Target, a bacterial addiction module antidote protein of the HigA family: MLPKRRTPTHPGTILREEFLTPLAISQVALAHHVGIPAQRLDEMVRGKRGVSPKTAWLFAAALGTSPEFWSNLQARYDLARSRPHRNIRSLRIRSVRSARWSC

Starting design, a minibinder of 64 residues: MFENLNPREREILANLRKMLYLIRKYEPDLSEEELERAFVGSAHSMHGVPIEIAKEIFKELMAQ

Modelled complex:
Amino acid sequence: MLPKRRTPTHPGTILREEFLTPLAISQVALAHHVGIPAQRLDEMVRGKRGVSPKTAWLFAAALGTSPEFWSNLQARYDLARSRPHRNIRSLRIRSVRSARWSC
Amino acid sequence: MFENLNPREREILANLRKMLYLIRKYEPDLSEEELERAFVGSAHSMHGVPIEIAKEIFKELMAQ
């Protein structure tokens, strides 16, 4: 389901507030542990860089989450920011799969 | 269903409680069906929890 009202919280904000701060882990320590540049992690925490699938796996391993937790949050954030400026009408296309596979 | 858990199962359950809390906090627009799907997928991918067991855990956590 696409978000309807508000820009979701950036995954980097969630990383800081729900993991780094409560666990008393610095950004530098996490970056070193998972093998990414500290500047890249800082950009994520500041909302300037998204969490890629590769990084989602790293955070999952380090923080005890699933990789999907991070990827879904990122996708929700990206979709909310990419809403069309105008309404796009649905195409009237009969699904070939629905018609043929149902037979 | 949360009775007599061994230490590994207790750790898994604690992680799943946190996961459900965070998904609900940061994706509040999900329907219950969408929330269950996200939770079950995470439980399976993260800890290898069988799908049907993850659904039972979801029901129990939502009842709290």
């Amino acid at each position: 389901m696409l978000p309807k009202r508000r820009t979701p919280t950036h995954p980097g904000t969630i990383l800081r507030e729900e993991f780094l701060t409560p666990l008393a882990i610095s950004q530098v320590a996490l970056a070193h542990h998972v093998g990414i540049p500290a500047q890249r992690l800082d950009e994520m925490v500041r909302g300037k860089r998204g969490v890629s699938p590769k990084t989602a796996w790293l955070f999952a391993a380090a923080l005890g989450t699933s990789p999907e937790f991070w990827s879904n949050l990122q996708a929700r954030y990206d979709l909310a920011r990419s809403r069309p400026h105008r309404n796009i009408r649905s195409l009237r296309i009969r699904s070939v799969r629905s018609a043929r596979w149902s037979c | 269903m949360f009775e007599n858990l061994n230490p590994r199962e207790r750790e898994i359950l604690a992680n799943l409680r946190k996961m459900l809390y965070l998904i609900r906090k940061y994706e509040p627009d999900l329907s219950e069906e969408e929330l269950e799907r996200a939770f079950v997928g995470s439980a399976h991918s993260m800890h290898g929890v069988p799908i049907e067991i993850a659904k039972e855990i979801f029901k129990e956590l939502m009842a709290q």

The site on the target comprised Ile14, Glu18, Phe19, Leu63, Glu68, Phe69, Asn72, Leu73 and Arg76 in helices, with Thr9, Gly64, Thr65 and Ser66 in loops. All structures and effects described here were model predictions, untested by experiment. Each mutant was made from, and compared with, the best design up to that point, called the parent sequence.

## Mutant 1: Y26L

Leucine replaced Tyr26 in the binder's first helix. The starting design could not be placed reliably on the target, so its contacts were unknown. The edit was predicted to be deleterious and was dropped. The mutant's placement was also uncertain, leaving no structural explanation.

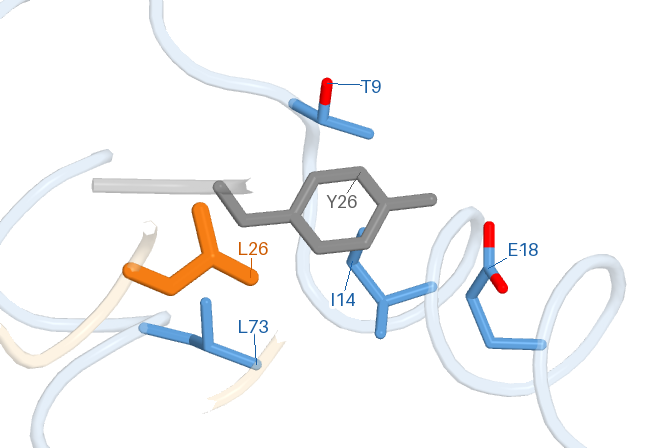
Y26L, with the old side chain in gray, the new one in orange, and target Thr9, Ile14, Glu18 and Leu73 in blue. Each close-up shows one of several predicted models, with close polar atoms joined by dashes; the text goes by what most predictions agree on, which may be fewer bonds.

## Mutant 2: L22Y and E27K

Binder Leu22, in the first helix, became tyrosine, and Glu27, in the following loop, became lysine. Neither had known partners. The pair was predicted to be damaging and was discarded. No dependable binding geometry emerged, and the two effects could not be separated.

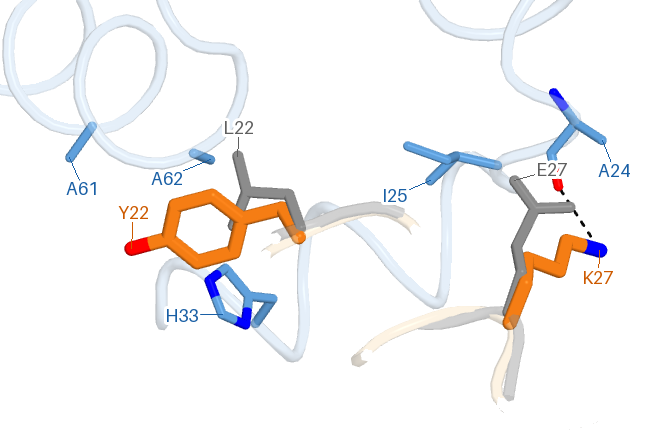
L22Y and E27K near target Ala24, Ile25, His33, Ala61 and Ala62, with the old binder superposed on the new pose.

## Mutant 3: L22F

Binder Leu22, still without defined contacts, was changed to phenylalanine. This mutant was expected to be a weaker binder, so leucine stayed. The complex remained too uncertain to show why.

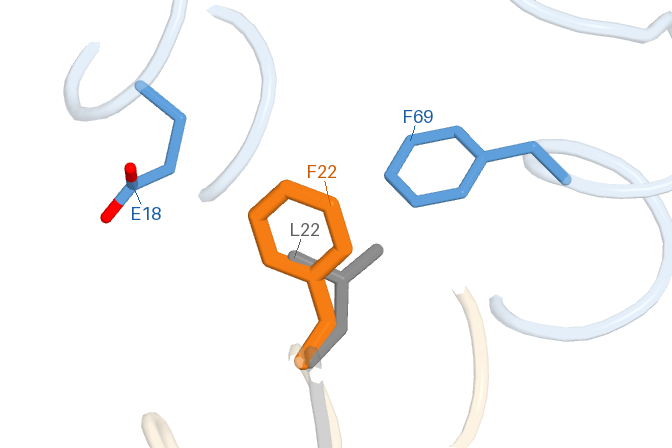
L22F near target Glu18 and Phe69, with the old binder superposed on the new pose.

## Mutant 4: M46V

Valine replaced Met46, a residue of the binder's second helix with no known partners. The edit was predicted to be strongly beneficial, and the mutant became the parent sequence. The binder now took a well-defined position, with Val46 against target Gly64, Thr65 and Ser66. A short, branched side chain probably fitted this loop more closely than a long, flexible methionine.

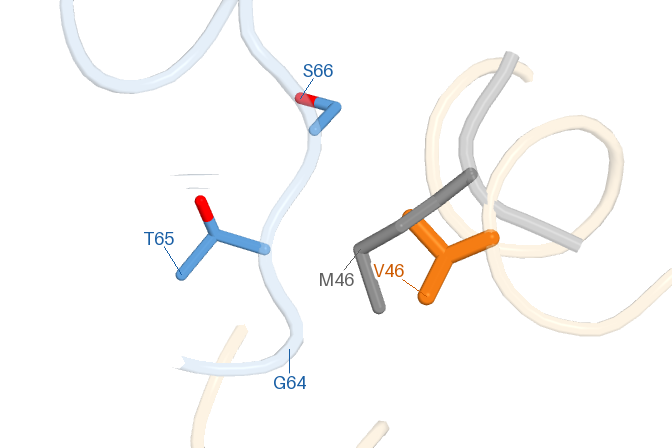
M46V beside target Gly64, Thr65 and Ser66.

## Mutant 5: D29F

Binder loop residue Asp29, which formed a salt bridge with target Arg76, became phenylalanine. The change was predicted to be severely damaging and was rejected. The binder no longer had a reliable placement, plausibly because an uncharged ring could not replace the charge pairing with the arginine.

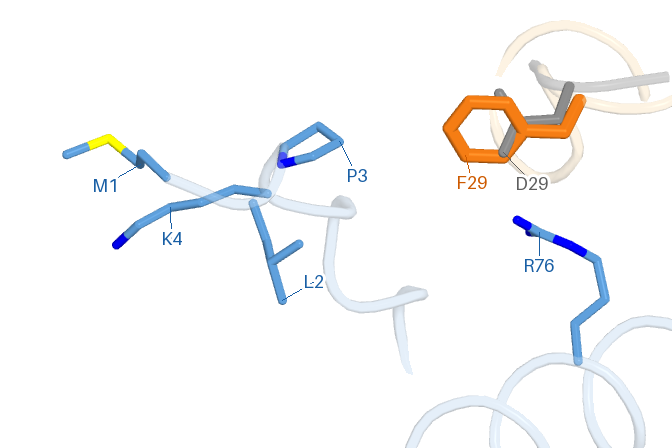
D29F with target Met1, Leu2, Pro3, Lys4 and Arg76.

## Mutant 6: E27F

Phenylalanine replaced binder Glu27, which lay against target Leu73 and Arg76. This was predicted to be advantageous, and the edit joined M46V in the parent sequence. Phe27 kept both contacts and added target Phe69 and Asn72, suggesting that a ring suited this partly hydrophobic patch better than a carboxylate. Elsewhere, binder Asn15 gained a hydrogen bond to the backbone of target Gly64 and binder Tyr26 reached target Leu73, while binder Ile23 lost contact with target Phe69.

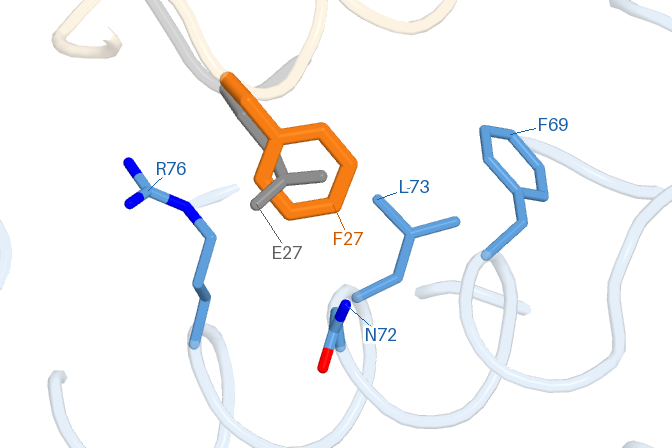
E27F beside target Phe69, Asn72, Leu73 and Arg76.

## Mutant 7: I53V

Ile53, in the binder's third helix and without a lasting target contact, was shortened to valine. The edit was predicted to be neutral and was not kept. Valine also stayed off the interface, which probably explained why losing a methyl group mattered little.

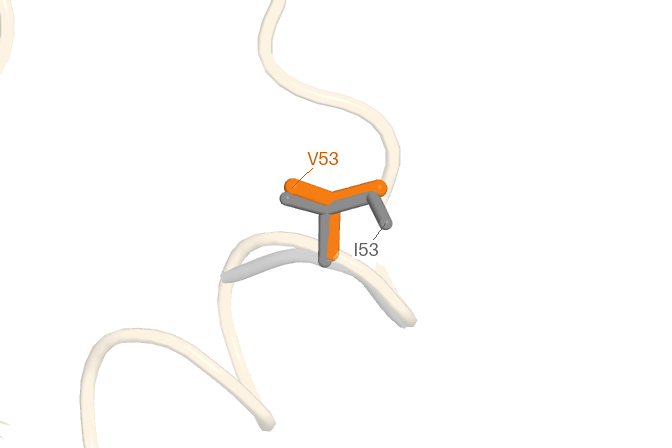
I53V, with no target residue near enough to be drawn.

## Mutant 8: F27W

Binder Phe27, in contact with target Phe69, Asn72, Leu73 and Arg76, was enlarged to tryptophan. A weaker binder was expected, and phenylalanine was retained. Trp27 touched only Asn72 and Arg76. The hydrogen bond from binder Asn15 also disappeared, as did the contact between binder Tyr26 and target Leu73. The larger ring may have fitted poorly enough to shift its neighbors.

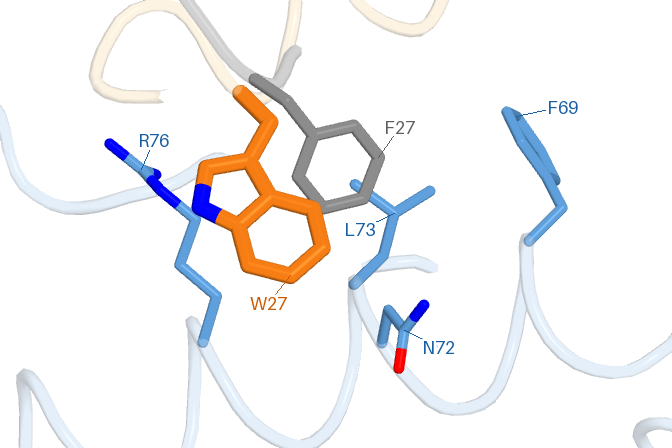
F27W beside target Phe69, Asn72, Leu73 and Arg76.

## Mutant 9: L22Q

Glutamine replaced binder Leu22, which in this parent sequence sat against target Glu18, Phe19 and Phe69. The edit was predicted to be highly deleterious and was dropped. No trustworthy arrangement of the complex remained. A polar amide was probably a poor substitute for leucine against two aromatic rings.

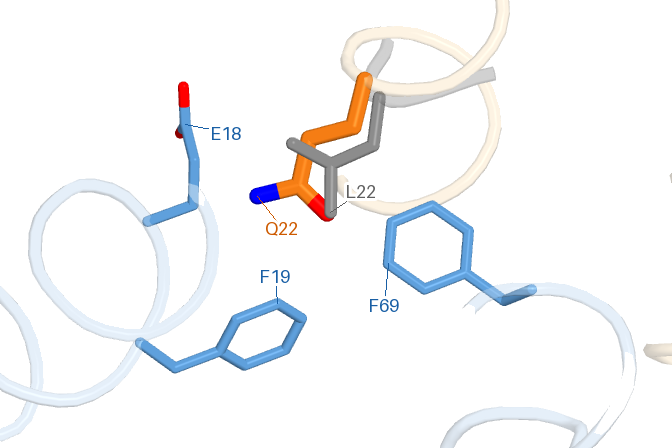
L22Q near target Glu18, Phe19 and Phe69, with the mutant superposed on the earlier design's pose.

## Mutant 10: K18M and F27M

Binder Lys18 and Phe27 both became methionine. Lys18 had touched target Phe19 and hydrogen-bonded to the backbone of target Glu18, while Phe27 had covered target Phe69, Asn72, Leu73 and Arg76. Together the edits were predicted to be tolerated, without gain, and the parent sequence stood.

Met18 made no persistent contact, and Met27 kept all the ring's partners except Phe69. Binder Ile23 regained target Phe69, perhaps compensating, while binder Tyr26 lost target Leu73.

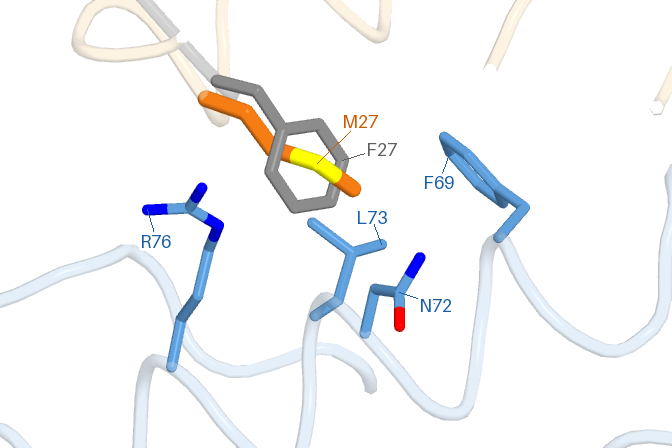
F27M beside target Phe69, Asn72, Leu73 and Arg76.

## Mutant 11: L22A

Binder Leu22, resting on target Glu18, Phe19 and Phe69, was cut back to alanine. The mutant was expected to be a much weaker binder and was set aside. Its position on the target became uncertain, probably because a methyl group could not fill the space leucine had occupied.

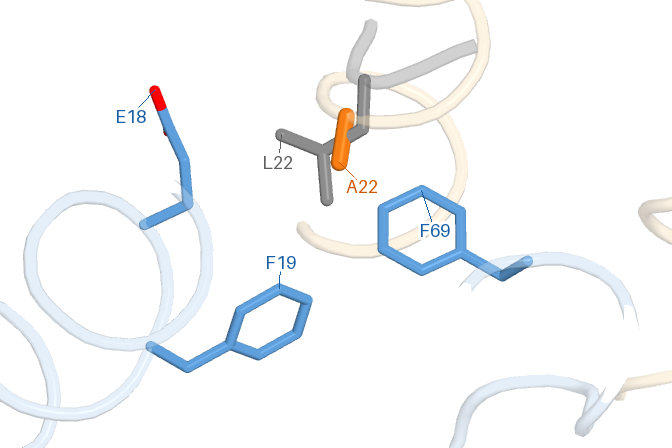
L22A beside target Glu18, Phe19 and Phe69.

## Mutant 12: L22F

Phenylalanine again replaced binder Leu22, this time where leucine was known to contact target Glu18, Phe19 and Phe69 in the model. The edit was predicted to be severely damaging and was not adopted. The defined binding geometry was lost. Hydrophobicity alone therefore seemed insufficient, and size and shape probably mattered too.

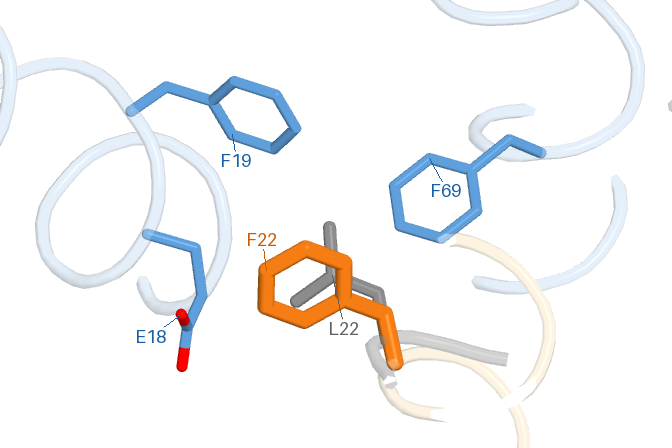
L22F beside target Glu18, Phe19 and Phe69.

## Mutant 13: I23L and G41H

Ile23 in the binder's first helix became leucine, and Gly41 in its second became histidine. Neither had been in steady contact with the target. The pair was predicted to be beneficial, and both edits entered the parent sequence.

His41 lay against target Glu68 and hydrogen-bonded to it, while Leu23 only grazed target Phe69. The new polar contact was a plausible source of the gain, but both replacements also generally favor a helix, and neither was tried alone.

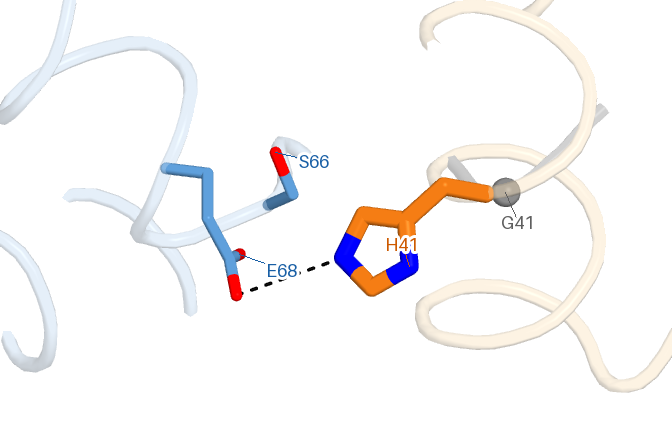
G41H beside target Ser66 and Glu68.

## Mutant 14: F27R and V46R

Arginine replaced both binder Phe27, which touched target Phe69, Asn72, Leu73 and Arg76, and binder Val46, which touched target Gly64, Thr65 and Ser66. The combination was predicted to be deleterious and was discarded.

Arg27 kept only Leu73 and Arg76, bringing its positive charge close to that of Arg76. Arg46 lost Ser66 but hydrogen-bonded to the backbone of target Ala61 and Thr65, and binder Asp29 gained contact with target Arg76. Repulsion and lost packing may have outweighed the new bonds, although neither edit could be blamed individually.

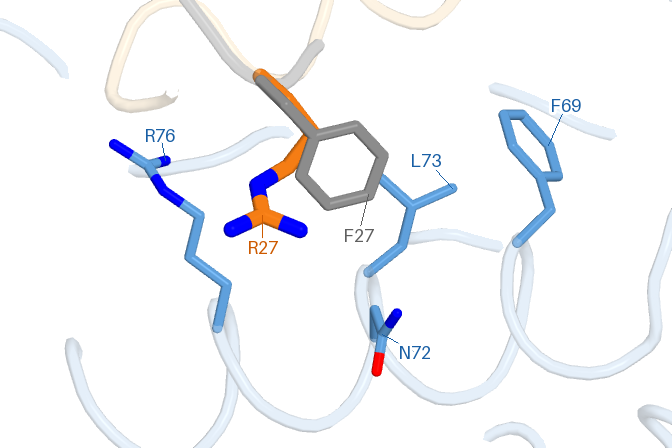
F27R beside target Phe69, Asn72, Leu73 and Arg76.

## Mutant 15: L22F and V46I

Binder Leu22, against target Glu18, Phe19 and Phe69, became phenylalanine, and binder Val46, against the target's Gly64 to Ser66 loop, became isoleucine. A far weaker binder was expected, and neither edit was kept. The mutant could not be positioned with confidence. L22F alone had done the same, so little could be learned about Ile46.

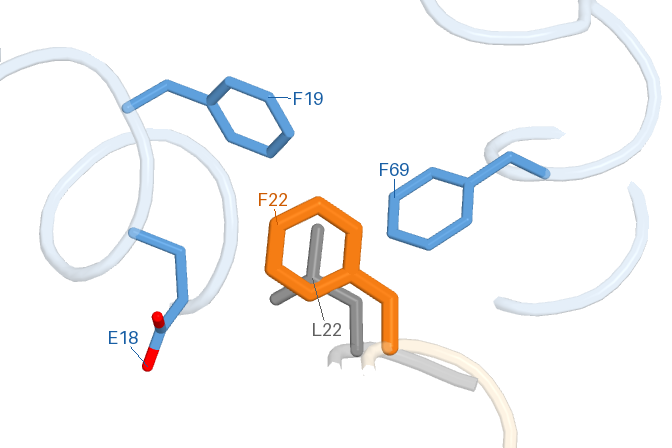
L22F with target Glu18, Phe19 and Phe69.

## Mutant 16: F27M

Methionine replaced binder Phe27, the partner of target Phe69, Asn72, Leu73 and Arg76, now as a single edit. It was predicted to be neutral, and the parent sequence kept phenylalanine. Met27 again held every contact except Phe69. That contact thus appeared dispensable, provided an uncharged, hydrophobic side chain still covered the rest of the patch.

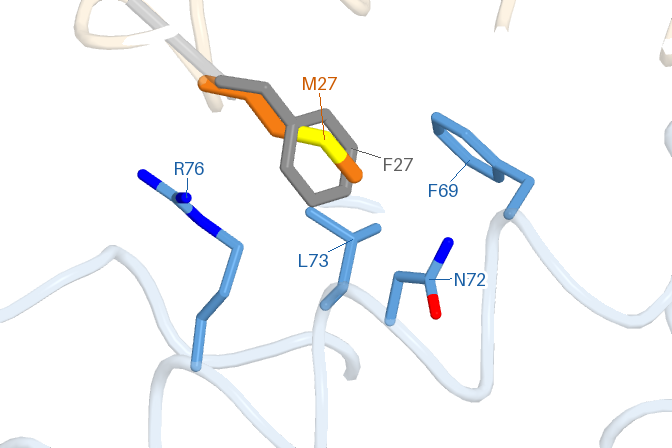
F27M with target Phe69, Asn72, Leu73 and Arg76.

## Mutant 17: L22D and Y26F

Binder Leu22 became aspartate and Tyr26 became phenylalanine. The leucine had contacted target Glu18, Phe19 and Phe69, while the tyrosine had lain against target Thr9, Ile14 and Glu18, hydrogen-bonding to the last. The pair was predicted to be highly damaging and was rejected.

No reliable complex remained. Aspartate would have put a negative charge beside Glu18 and the aromatic rings, and phenylalanine lacked the hydrogen-bonding hydroxyl. Given the earlier edits at position 22, L22D may have been enough to cause the loss.

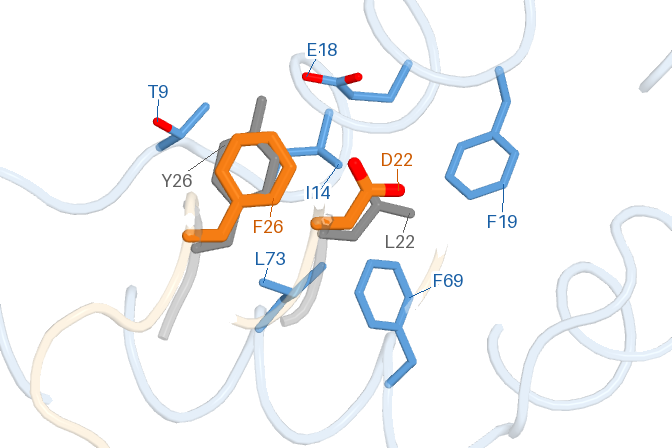
Y26F and L22D near target Thr9, Ile14, Glu18, Phe19, Phe69 and Leu73, with the mutant superposed on the earlier design's pose.

## Mutant 18: Y21Q and Y26M

Glutamine replaced binder Tyr21, which only brushed target Glu18, and methionine replaced binder Tyr26, which engaged target Thr9, Ile14 and Glu18. These edits were predicted to be strongly deleterious and were dropped. The binder's placement became unclear. Losing the ring and hydroxyl of Tyr26 seemed the likelier cause, but a role for Tyr21 could not be excluded.

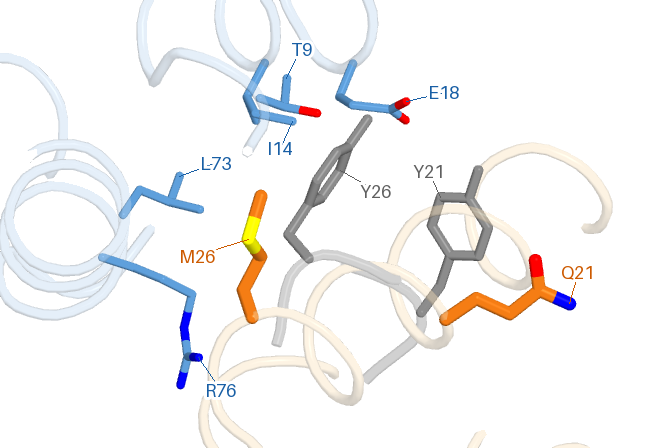
Y26M and Y21Q with target Thr9, Ile14, Glu18, Leu73 and Arg76.

## Mutant 19: N15L and L23F

Binder Asn15, hydrogen-bonded to the backbone of target Gly64, became leucine, and binder Leu23, in marginal contact with target Phe69, became phenylalanine. The mutant was expected to be a weaker binder and was not retained. Phe23 settled against Phe69, but Leu15 found no stable partner. The added packing may not have repaid the lost hydrogen bond, though the two edits were not separated.

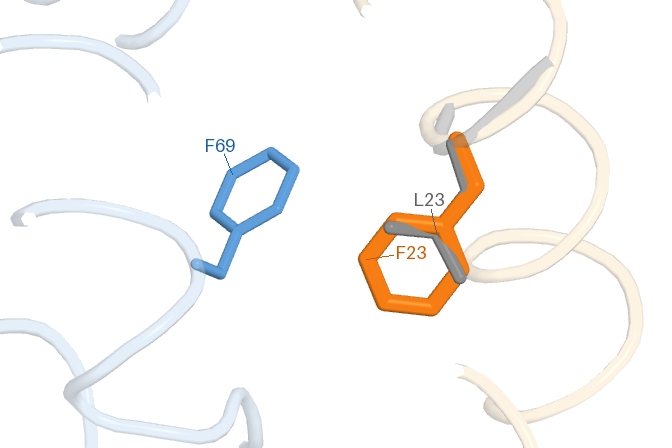
L23F beside target Phe69.

## The resulting design

The best design overall carried I23L, E27F, G41H and M46V: MFENLNPREREILANLRKMLYLLRKYFPDLSEEELERAFVHSAHSVHGVPIEIAKEIFKELMAQ

It was expected to be a much stronger binder than the starting design, and its interface was modelled with confidence.

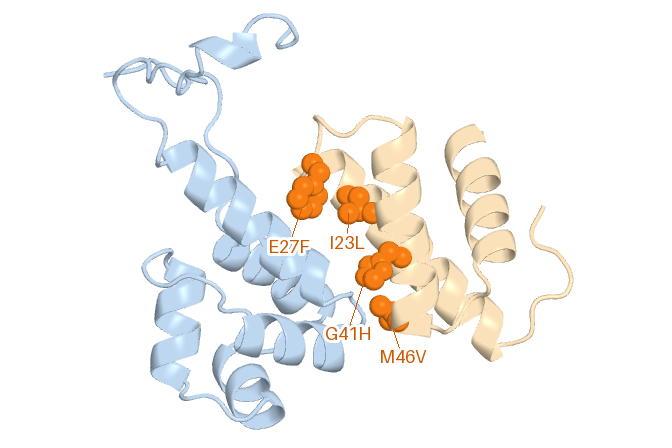
The whole final complex, with the target in pale blue, the binder in pale orange, and side chains that differ from the start as orange spheres.

The predictions favored a closely fitted hydrophobic center, with binder Leu22 against target Phe19 and Phe69, and the unedited binder Met19 against target Thr65 and Phe69. They also favored a compact valine at binder position 46 for the target's Gly64 to Ser66 loop, and phenylalanine or methionine at position 27 for the patch around target Leu73.

Polar contacts surrounded this center. Binder Asn15 bonded to the backbone of target Gly64, and binder His41 to target Glu68. Target Glu18 received a hydrogen bond from binder Tyr26 and a salt bridge from binder Lys25. The individual worth of these bonds was not established, and the one from binder Lys18 to the Glu18 backbone appeared dispensable.

The predictions argued against smaller, polar or aromatic replacements for binder Leu22, and against tryptophan or, less certainly, a charged residue at position 27. They also disfavored replacing Tyr26, mostly on evidence from paired edits, and putting phenylalanine in place of Asp29, even though its salt bridge was not among the final contacts.